# Mutating a minibinder against an ArnR1-like protein

The target is the ArnR1-like winged helix-turn-helix domain-containing protein from Nitrosotenuis.

Target sequence: MKIENKRQKSRTAARRIDTEVVKRIITILHDDGNEKKTKISLKAHLSYDKCLSYLEWLELMGLIRKENDDQDSELINLTEKGNELYLKYSEDRNSITIEDS

Starting binder: QRRRNRRRRRRRQERELRIIFRIAMENALEILKQGKDGDGALELIRRQKEVVRRLAEGFPDEDRELVEEFLDELDRLEREAEERERRRRRRQRQ

Structure prediction before any mutation:
């Protein structure tokens, strides 16, 4: 769908949070550990701009934090609350049900 | 059957958003509690208000009441922190 004219180039397109995207990012960070923003974008199948918007949102929520490695590269990691979210996703999936099959 | 699948997907999204919201609320409250009555408390509260506002932009209409309730609580905490900051500045000028 071409959406050029009516949008007026609004950056509010990321207003609605897609929890599937949040889950993908959280899972990537939990399973793979510290990651660069570009690798998160690639693994989560997100455009870089969309990934940055989600990472900014997650950082404001206290679910991730930035770290610098020895090469002064910025790495993203889960906070304790980010790990808690991951565990609650896993717990919710396990407790729900028969329909998962 | 298509309507059934769409309803299930919507319920899952809403449930997952409530989980995220609960964690964000808990994190905000923990940050505020650990801020004690410190000099940075006002900044912390305002940051948490921004977090909740951005979360609210993604919330379904039926869950908006939870967000508004939490925003009201943050407004009260902000007023208290502003008053503490004014009292602190008065002591420094004495």
């Amino acid at each position: 769908m071409k959406i050029e004219n009516k949008r007026q180039k609004s950056r509010t397109a990321a207003r609605r949070i897609d929890t599937e995207v949040v889950k993908r990012i959280i899972t990537i960070l939990h399973d793979d550990g510290n990651e660069k923003k570009t690798k998160i974008s690639l693994k989560a199948h997100l455009s870089y701009d969309k990934c940055l918007s989600y990472l900014e949102w997650l950082e404001l929520m206290g679910l991730i934090r930035k770290e610098n490695d020895d090469q002064d590269s910025e790495l993203i990691n889960l906070t304790e609350k980010g790990n808690e979210l991951y565990l609650k996703y896993s717990e919710d999936r396990n407790s729900i049900t028969i329909e998962d099959s | 059957q298509r309507r059934r699948n769409r309803r299930r997907r919507r319920r899952r999204q809403e449930r997952e958003l409530r989980i995220i919201f609960r964690i964000a609320m808990e994190n905000a409250l923990e940050i505020l509690k650990q801020g004690k009555d410190g000099d940075g408390a006002l900044e912390l509260i305002r940051r948490q208000k921004e977090v909740v506002r951005r979360l609210a932009e993604g919330f379904p209409d039926e869950d908006r009441e939870l967000v508004e309730e939490f925003l009201d609580e943050l407004d009260r905490l902000e007023r208290e922190a502003e008053e503490r900051e004014r009292r602190r500045r008065r002591r420094q000028r004495q």

Nothing here is measured: every structure and outcome is a prediction.

## Arg8 to Gln, Val51 to Lys

Binder Val51 rests against target Leu60 and Met61, while Arg8 has no lasting contact. How do lysine at 51 and glutamine at 8 compare with the starting design, our first reference?

Computed binding goes down, and the model cannot place the binder reliably. A charge probably suits this nonpolar patch poorly.

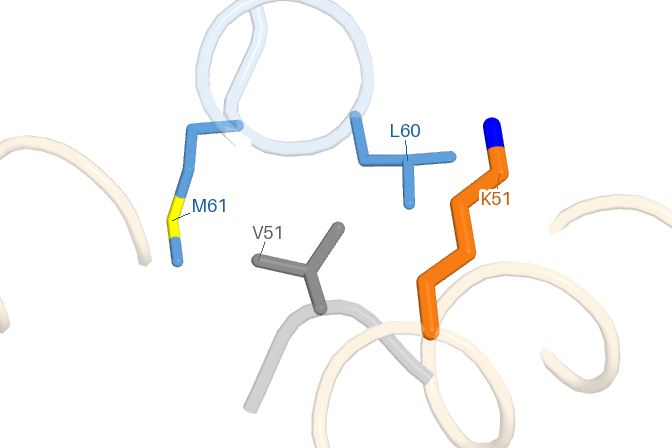
Val51 to Lys, overlaid on the earlier pose near target Leu60 and Met61, with the old side chain gray, the new orange and target residues blue. Only one of the repeated predictions is pictured each time, with dashes for its possible hydrogen bonds; some don't hold up in repeat predictions, and the text doesn't count them.

## Leu17 to Val, Glu26 to His

Binder Leu17 touches target Ile17 and Thr19, and Glu26 lies near the target's like-charged Glu84. What follows when they become valine and histidine?

The variant comes out behind in the prediction, with no dependable pose. Shortening Leu17 may cost more than easing the repulsion gains.

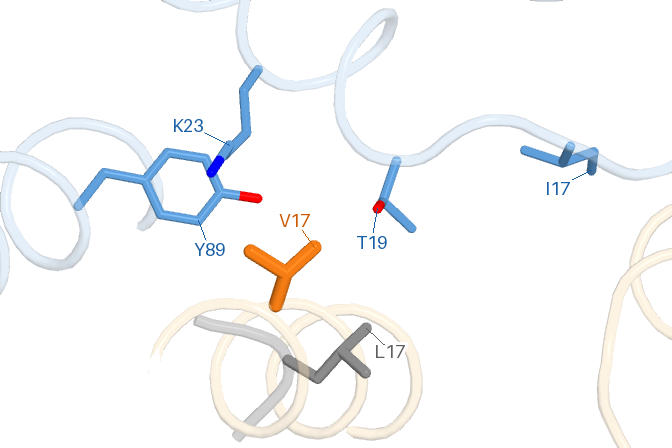
Leu17 to Val beside target Ile17 and Thr19.

## Glu30 to Asp, Arg54 to Glu

Binder Glu30 forms a salt bridge with target Lys81. Arg54 forms another with target Glu56 and leans on target Trp57. What do aspartate at 30 and glutamate at 54 do?

They are predicted to be damaging. The pose is uncertain, but an acid facing target Glu56 would plausibly turn attraction into repulsion.

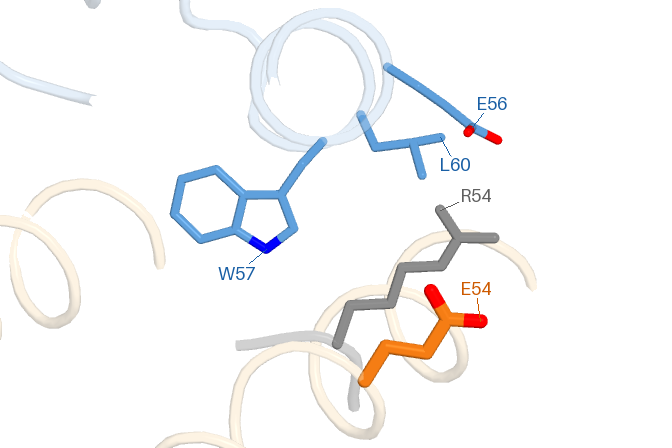
Arg54 to Glu, overlaid on the earlier pose near target Glu56, Trp57 and Leu60.

## Glu30 to Arg, Arg47 to His

Here arginine replaces Glu30, the partner of target Lys81, and histidine replaces Arg47, which grazes target Leu60. Which way does the prediction move?

Computed binding falls, so the starting design remains the reference. No clear pose emerges, though repulsion from target Lys81 is a reasonable suspect.

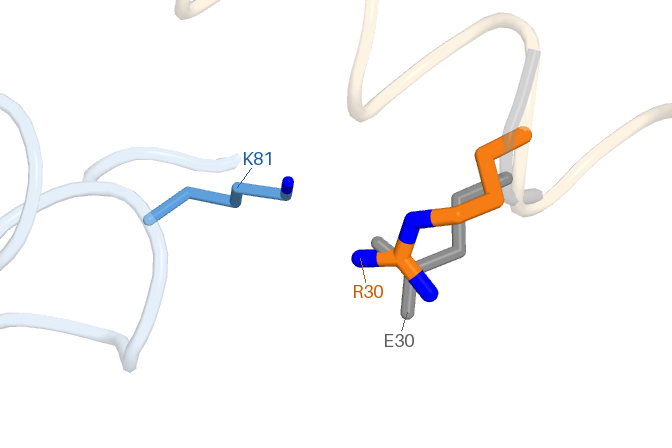
Glu30 to Arg, overlaid on the earlier pose beside target Lys81.

## Glu16 to Asp, Leu55 to Gln

In the binder's first helix, Glu16 meets several target residues: it hydrogen-bonds to Thr19, touches Tyr89, pairs with Lys23 and sits near Glu20. In the second helix, Leu55 touches target Met61. How do a shorter acid and a polar amide fare?

Computed binding goes up sharply, and both mutations enter the reference. The pose shifts, with Gln55 lying against target Trp57 and hydrogen-bonding to it and to the target's Ala14 backbone. Asp16 keeps target Thr19 and Tyr89, loses the salt bridge, and now neighbors target Asp92 instead of Glu20. The amide's hydrogen bonds may anchor the new pose, although this step cannot separate the two mutations.

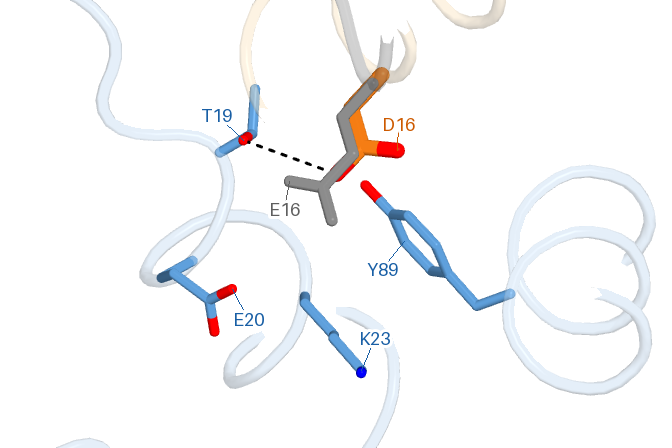
Glu16 to Asp among target Thr19, Glu20, Lys23 and Tyr89.

## Gln48 to Gly, Gln55 to Val

Binder Gln48 touches target Leu60 and hydrogen-bonds to its backbone, while Gln55 bonds to target Ala14 and Trp57. What happens with glycine and valine in their places?

By the model, the variant is far less likely to bind, and its placement is unresolved. Neither replacement offers side-chain hydrogen bonds, and glycine may also loosen the helix.

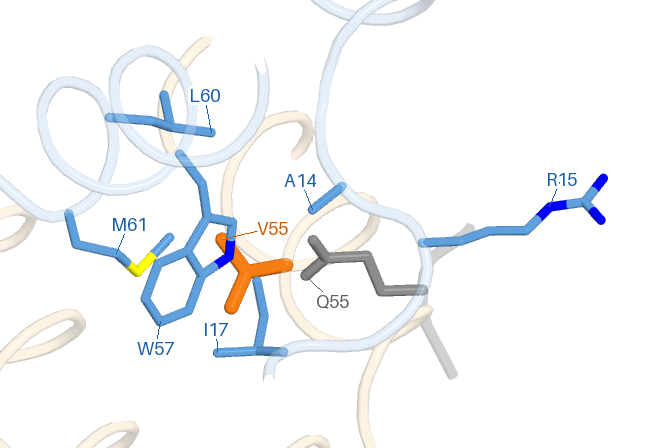
Gln55 to Val, overlaid on the earlier pose near target Ala14, Ile17 and Trp57.

## Ile20 to Val, Ala24 to Gln

Binder Ile20 sits against target Trp57 and Leu85, and Ala24 against target Met61. What if the first shrinks to valine and the second grows to glutamine?

The pair is predicted to be very damaging. Both positions keep their partners, but binder Gln13 loses a hydrogen bond and Glu30 and Arg47 lose salt bridges, although Asp16 regains one. Redistributing bulk along the helix may disturb its seating.

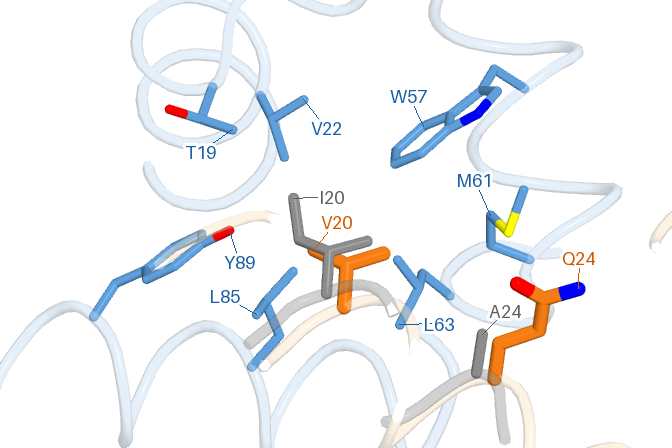
Ile20 to Val and Ala24 to Gln near target Trp57, Met61 and Leu85.

## Gln48 to Met, Phe59 to Met

Binder Gln48 bonds to the backbone of target Leu60, and Phe59, in a loop, just brushes target Ile17. How does methionine do at both positions?

It comes out ahead in the prediction, making this the reference. Met48 only skims target Leu60 and Met61, and Met59 has no steady partner. Elsewhere, binder Leu17 reaches target Trp57, and Gln13 switches a hydrogen bond from target Ile17 to Asp18. These contacts do not clearly explain the gain.

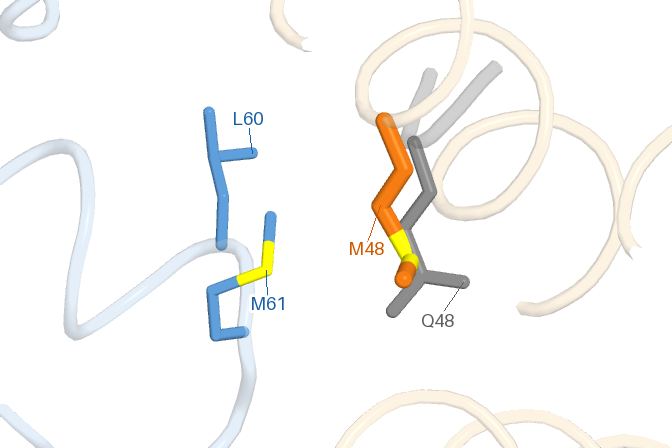
Gln48 to Met beside target Leu60 and Met61.

## Arg15 to Lys, Ile23 to Asp

Binder Arg15 pairs with target Asp92, and Ile23 lies against target Lys81 and Leu85. What is the effect of lysine at 15 and aspartate at 23?

Computed binding drops steeply, leaving no trustworthy pose. Lysine preserves the charge at 15, so the likelier cause is an acid pressed against nonpolar target Leu85.

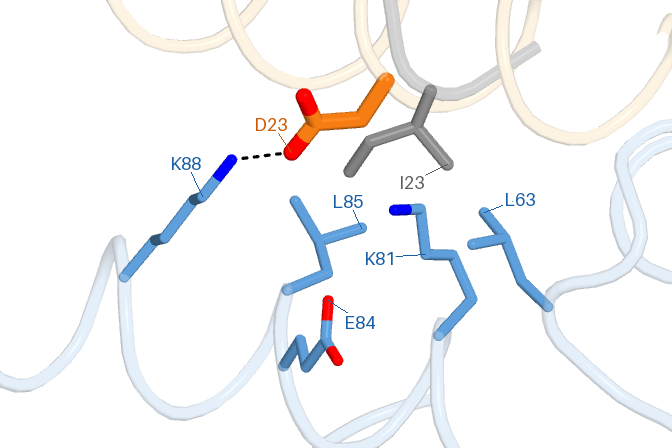
Ile23 to Asp near target Lys81, Glu84 and Leu85.

## Ile20 to Leu, Val67 to Ala

Binder Ile20 now touches target Trp57, Met61 and Leu85, while Val67, in the third helix, makes no regular contact. Where do leucine and alanine leave the design?

The mutations are predicted to be advantageous, and both join the reference. Leu20 nestles among target Val22, Trp57, Leu63 and Leu85. Asp16 gains a salt bridge to target Lys23 and, through its backbone, a hydrogen bond to target Tyr89. Leucine branches farther from the backbone and may fill this hydrophobic site better, though Ala67 could contribute indirectly.

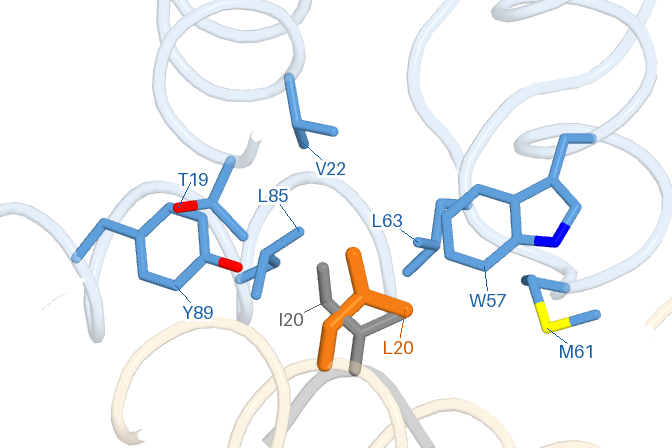
Ile20 to Leu among target Val22, Trp57, Leu63 and Leu85.

## Ile23 to Val, Asn27 to Glu

Binder Ile23 contacts target Lys81, Glu84 and Leu85, and Asn27 touches the same lysine. How do valine at 23 and glutamate at 27 compare?

They finish far behind in the prediction. Val23 contacts target Lys81 and Lys88 but misses Glu84 and Leu85, and Glu27 touches the target's Lys81 without forming a salt bridge. Reduced hydrophobic packing may be part of the cost.

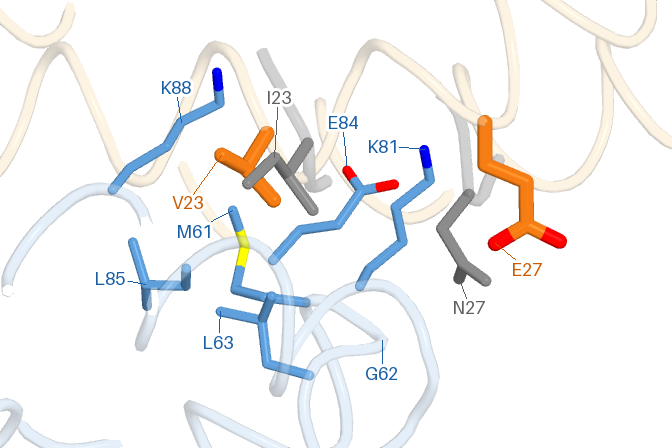
Ile23 to Val and Asn27 to Glu near target Lys81, Leu85 and Lys88.

## Ile23 to Val, Gln55 to Leu

Valine again replaces Ile23, which covers target Leu85, while leucine replaces Gln55, which touches target Ile17 and hydrogen-bonds to target Trp57. What does this step yield?

Computed binding goes down a long way. Val23 retains target Leu85 this time, but Leu55 keeps only target Ile17, and Gln13 loses its bonds to target Thr19. The result fits a role for the amide at 55, without clearing valine of blame.

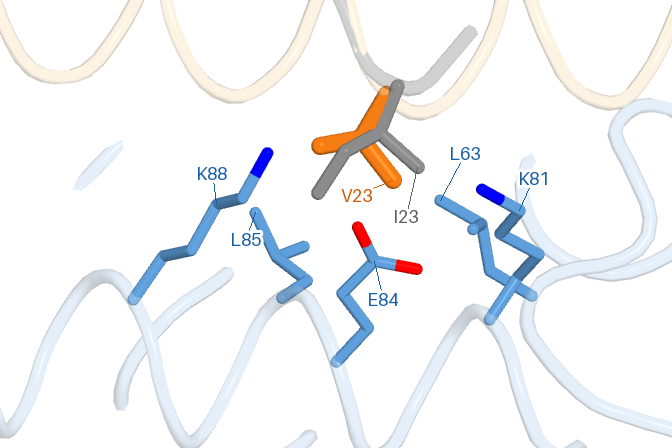
Ile23 to Val beside target Lys81, Leu85 and Lys88.

## Ala24 to Gly, Arg47 to Ser

Binder Ala24 rests on target Met61, and Arg47 on target Leu60. What comes of trimming them to glycine and serine?

The model makes binding much less likely. Ser47 keeps its partner and hydrogen-bonds to target Trp57, but Gly24 scarcely reaches target Met61, and Gln13 loses its bonds to target Ile17 and Thr19. Glycine may weaken both the packing and the first helix.

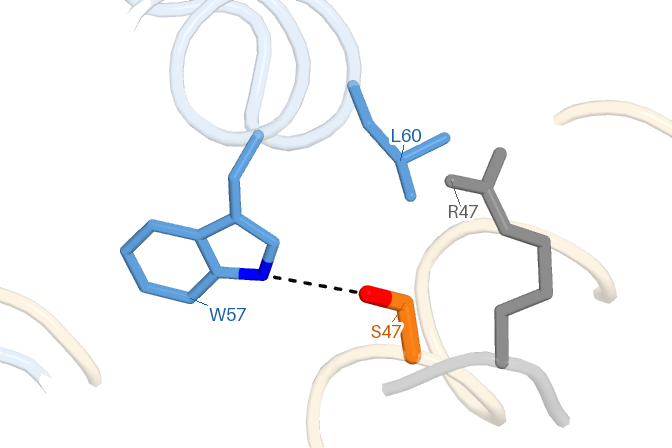
Arg47 to Ser near target Trp57 and Leu60, with the old binder overlaid on the new pose.

## Phe21 to Tyr, Asn27 to Glu

Binder Phe21 touches target Trp57, and Asn27 touches target Lys81. How does the design respond to tyrosine and glutamate there?

The predicted damage is large. Tyr21 contacts target Met61 instead, and Glu27 gains no salt bridge. Leu20 loses target Val22 and Ala24 loses target Met61, suggesting a disturbed hydrophobic center.

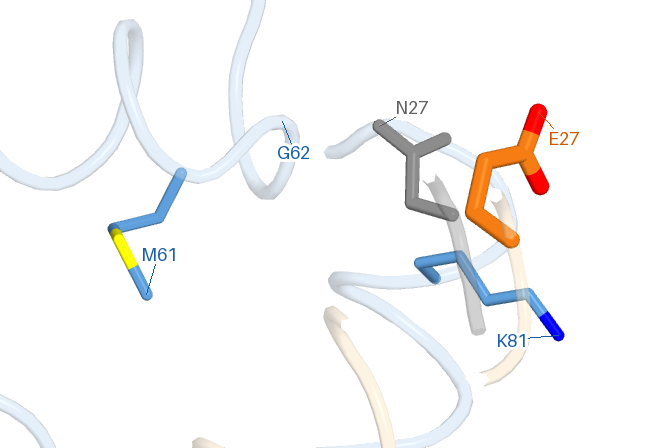
Asn27 to Glu near target Met61, Gly62 and Lys81.

## Asn27 to Glu, Glu69 to Asp

Binder Asn27, beside target Lys81, becomes glutamate, and Glu69, which has no stable target contact, becomes aspartate. What does the model make of this combination?

It trails the reference widely in the prediction. Glu27 does form a salt bridge with target Lys81 and touches target Met61, yet Gln13 loses its bonds to target Ile17 and Thr19. Glutamate at 27 now looks unfavorable in several combinations, although it never appears alone.

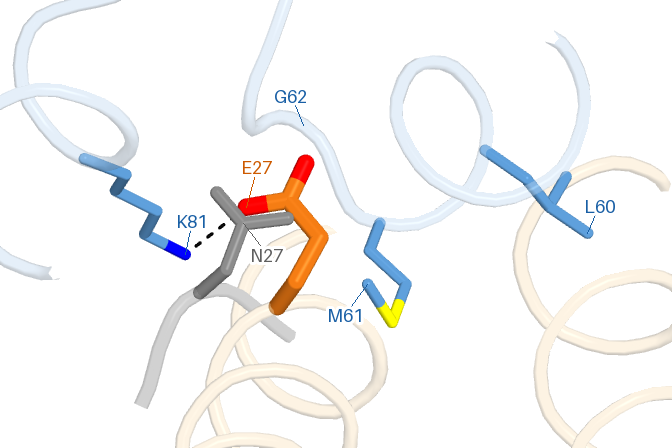
Asn27 to Glu with target Leu60, Met61, Gly62 and Lys81.

## Asn27 to Arg, Glu30 to Asp

Binder Asn27 and Glu30 both meet target Lys81, the latter through a salt bridge. What changes with arginine at 27 and aspartate at 30?

Computed binding falls heavily, and the reference stands. Asp30 keeps the bridge, but Arg27 lies against target Met61 and Gly62, the pose shifts, and hydrogen bonds to target Thr19 and Tyr89 disappear. The long arginine may push the helix out of position.

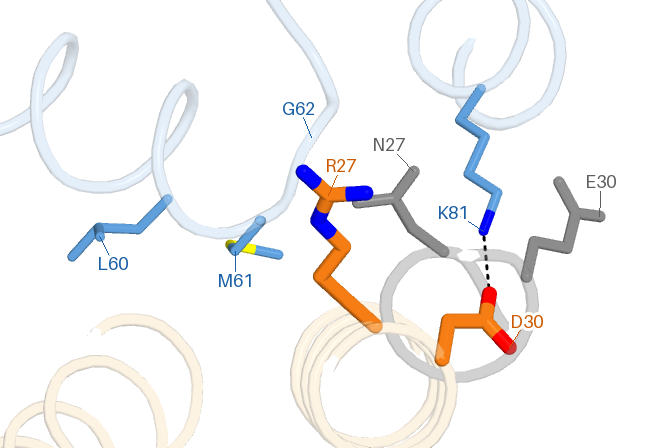
Asn27 to Arg and Glu30 to Asp near target Met61, Gly62 and Lys81.

## What this target wants from a binder

The best design carries Glu16 to Asp, Ile20 to Leu, Gln48 to Met, Leu55 to Gln, Phe59 to Met and Val67 to Ala. It comes out far ahead of the start in the prediction, with a confidently modelled interface.

Final binder: QRRRNRRRRRRRQERDLRILFRIAMENALEILKQGKDGDGALELIRRMKEVVRRQAEGMPDEDRELAEEFLDELDRLEREAEERERRRRRRQRQ

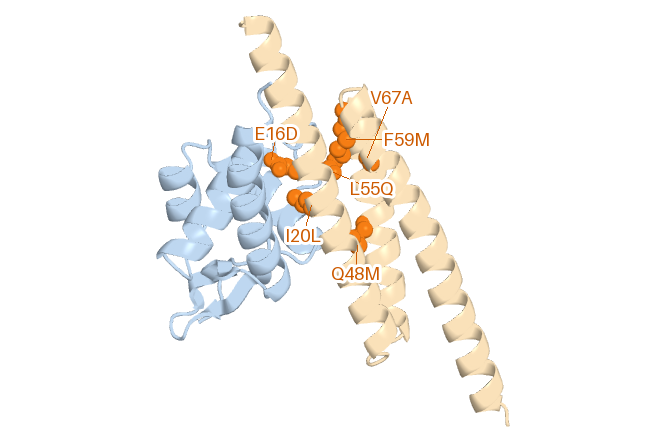
The final complex, with the target pale blue, the binder pale orange and the mutated side chains as orange spheres.

The predictions favor a nonpolar face on the binder's first helix: leucine at 20 among target Val22, Trp57, Leu63 and Leu85, phenylalanine at 21 on target Trp57, isoleucine at 23 on target Leu85, and alanine at 24 on target Met61. From the second helix, Met48 and Val51 cover target Leu60.

Around this center they favor well-placed polar groups: Gln55 bonding to target Trp57, Gln13 to target Ile17 and Thr19, and Asp16 and Glu30 pairing with target Lys23 and Lys81, respectively. Position 27 does best as the small, neutral asparagine.

Because the mutations come in pairs, each preference is an inference. Still, the predictions argue against charges at 23, 27 and 51, charge reversals at 30 and 54, shorter side chains at 17, 20 and 23, nonpolar residues at 55, and glycine in the contacting helices.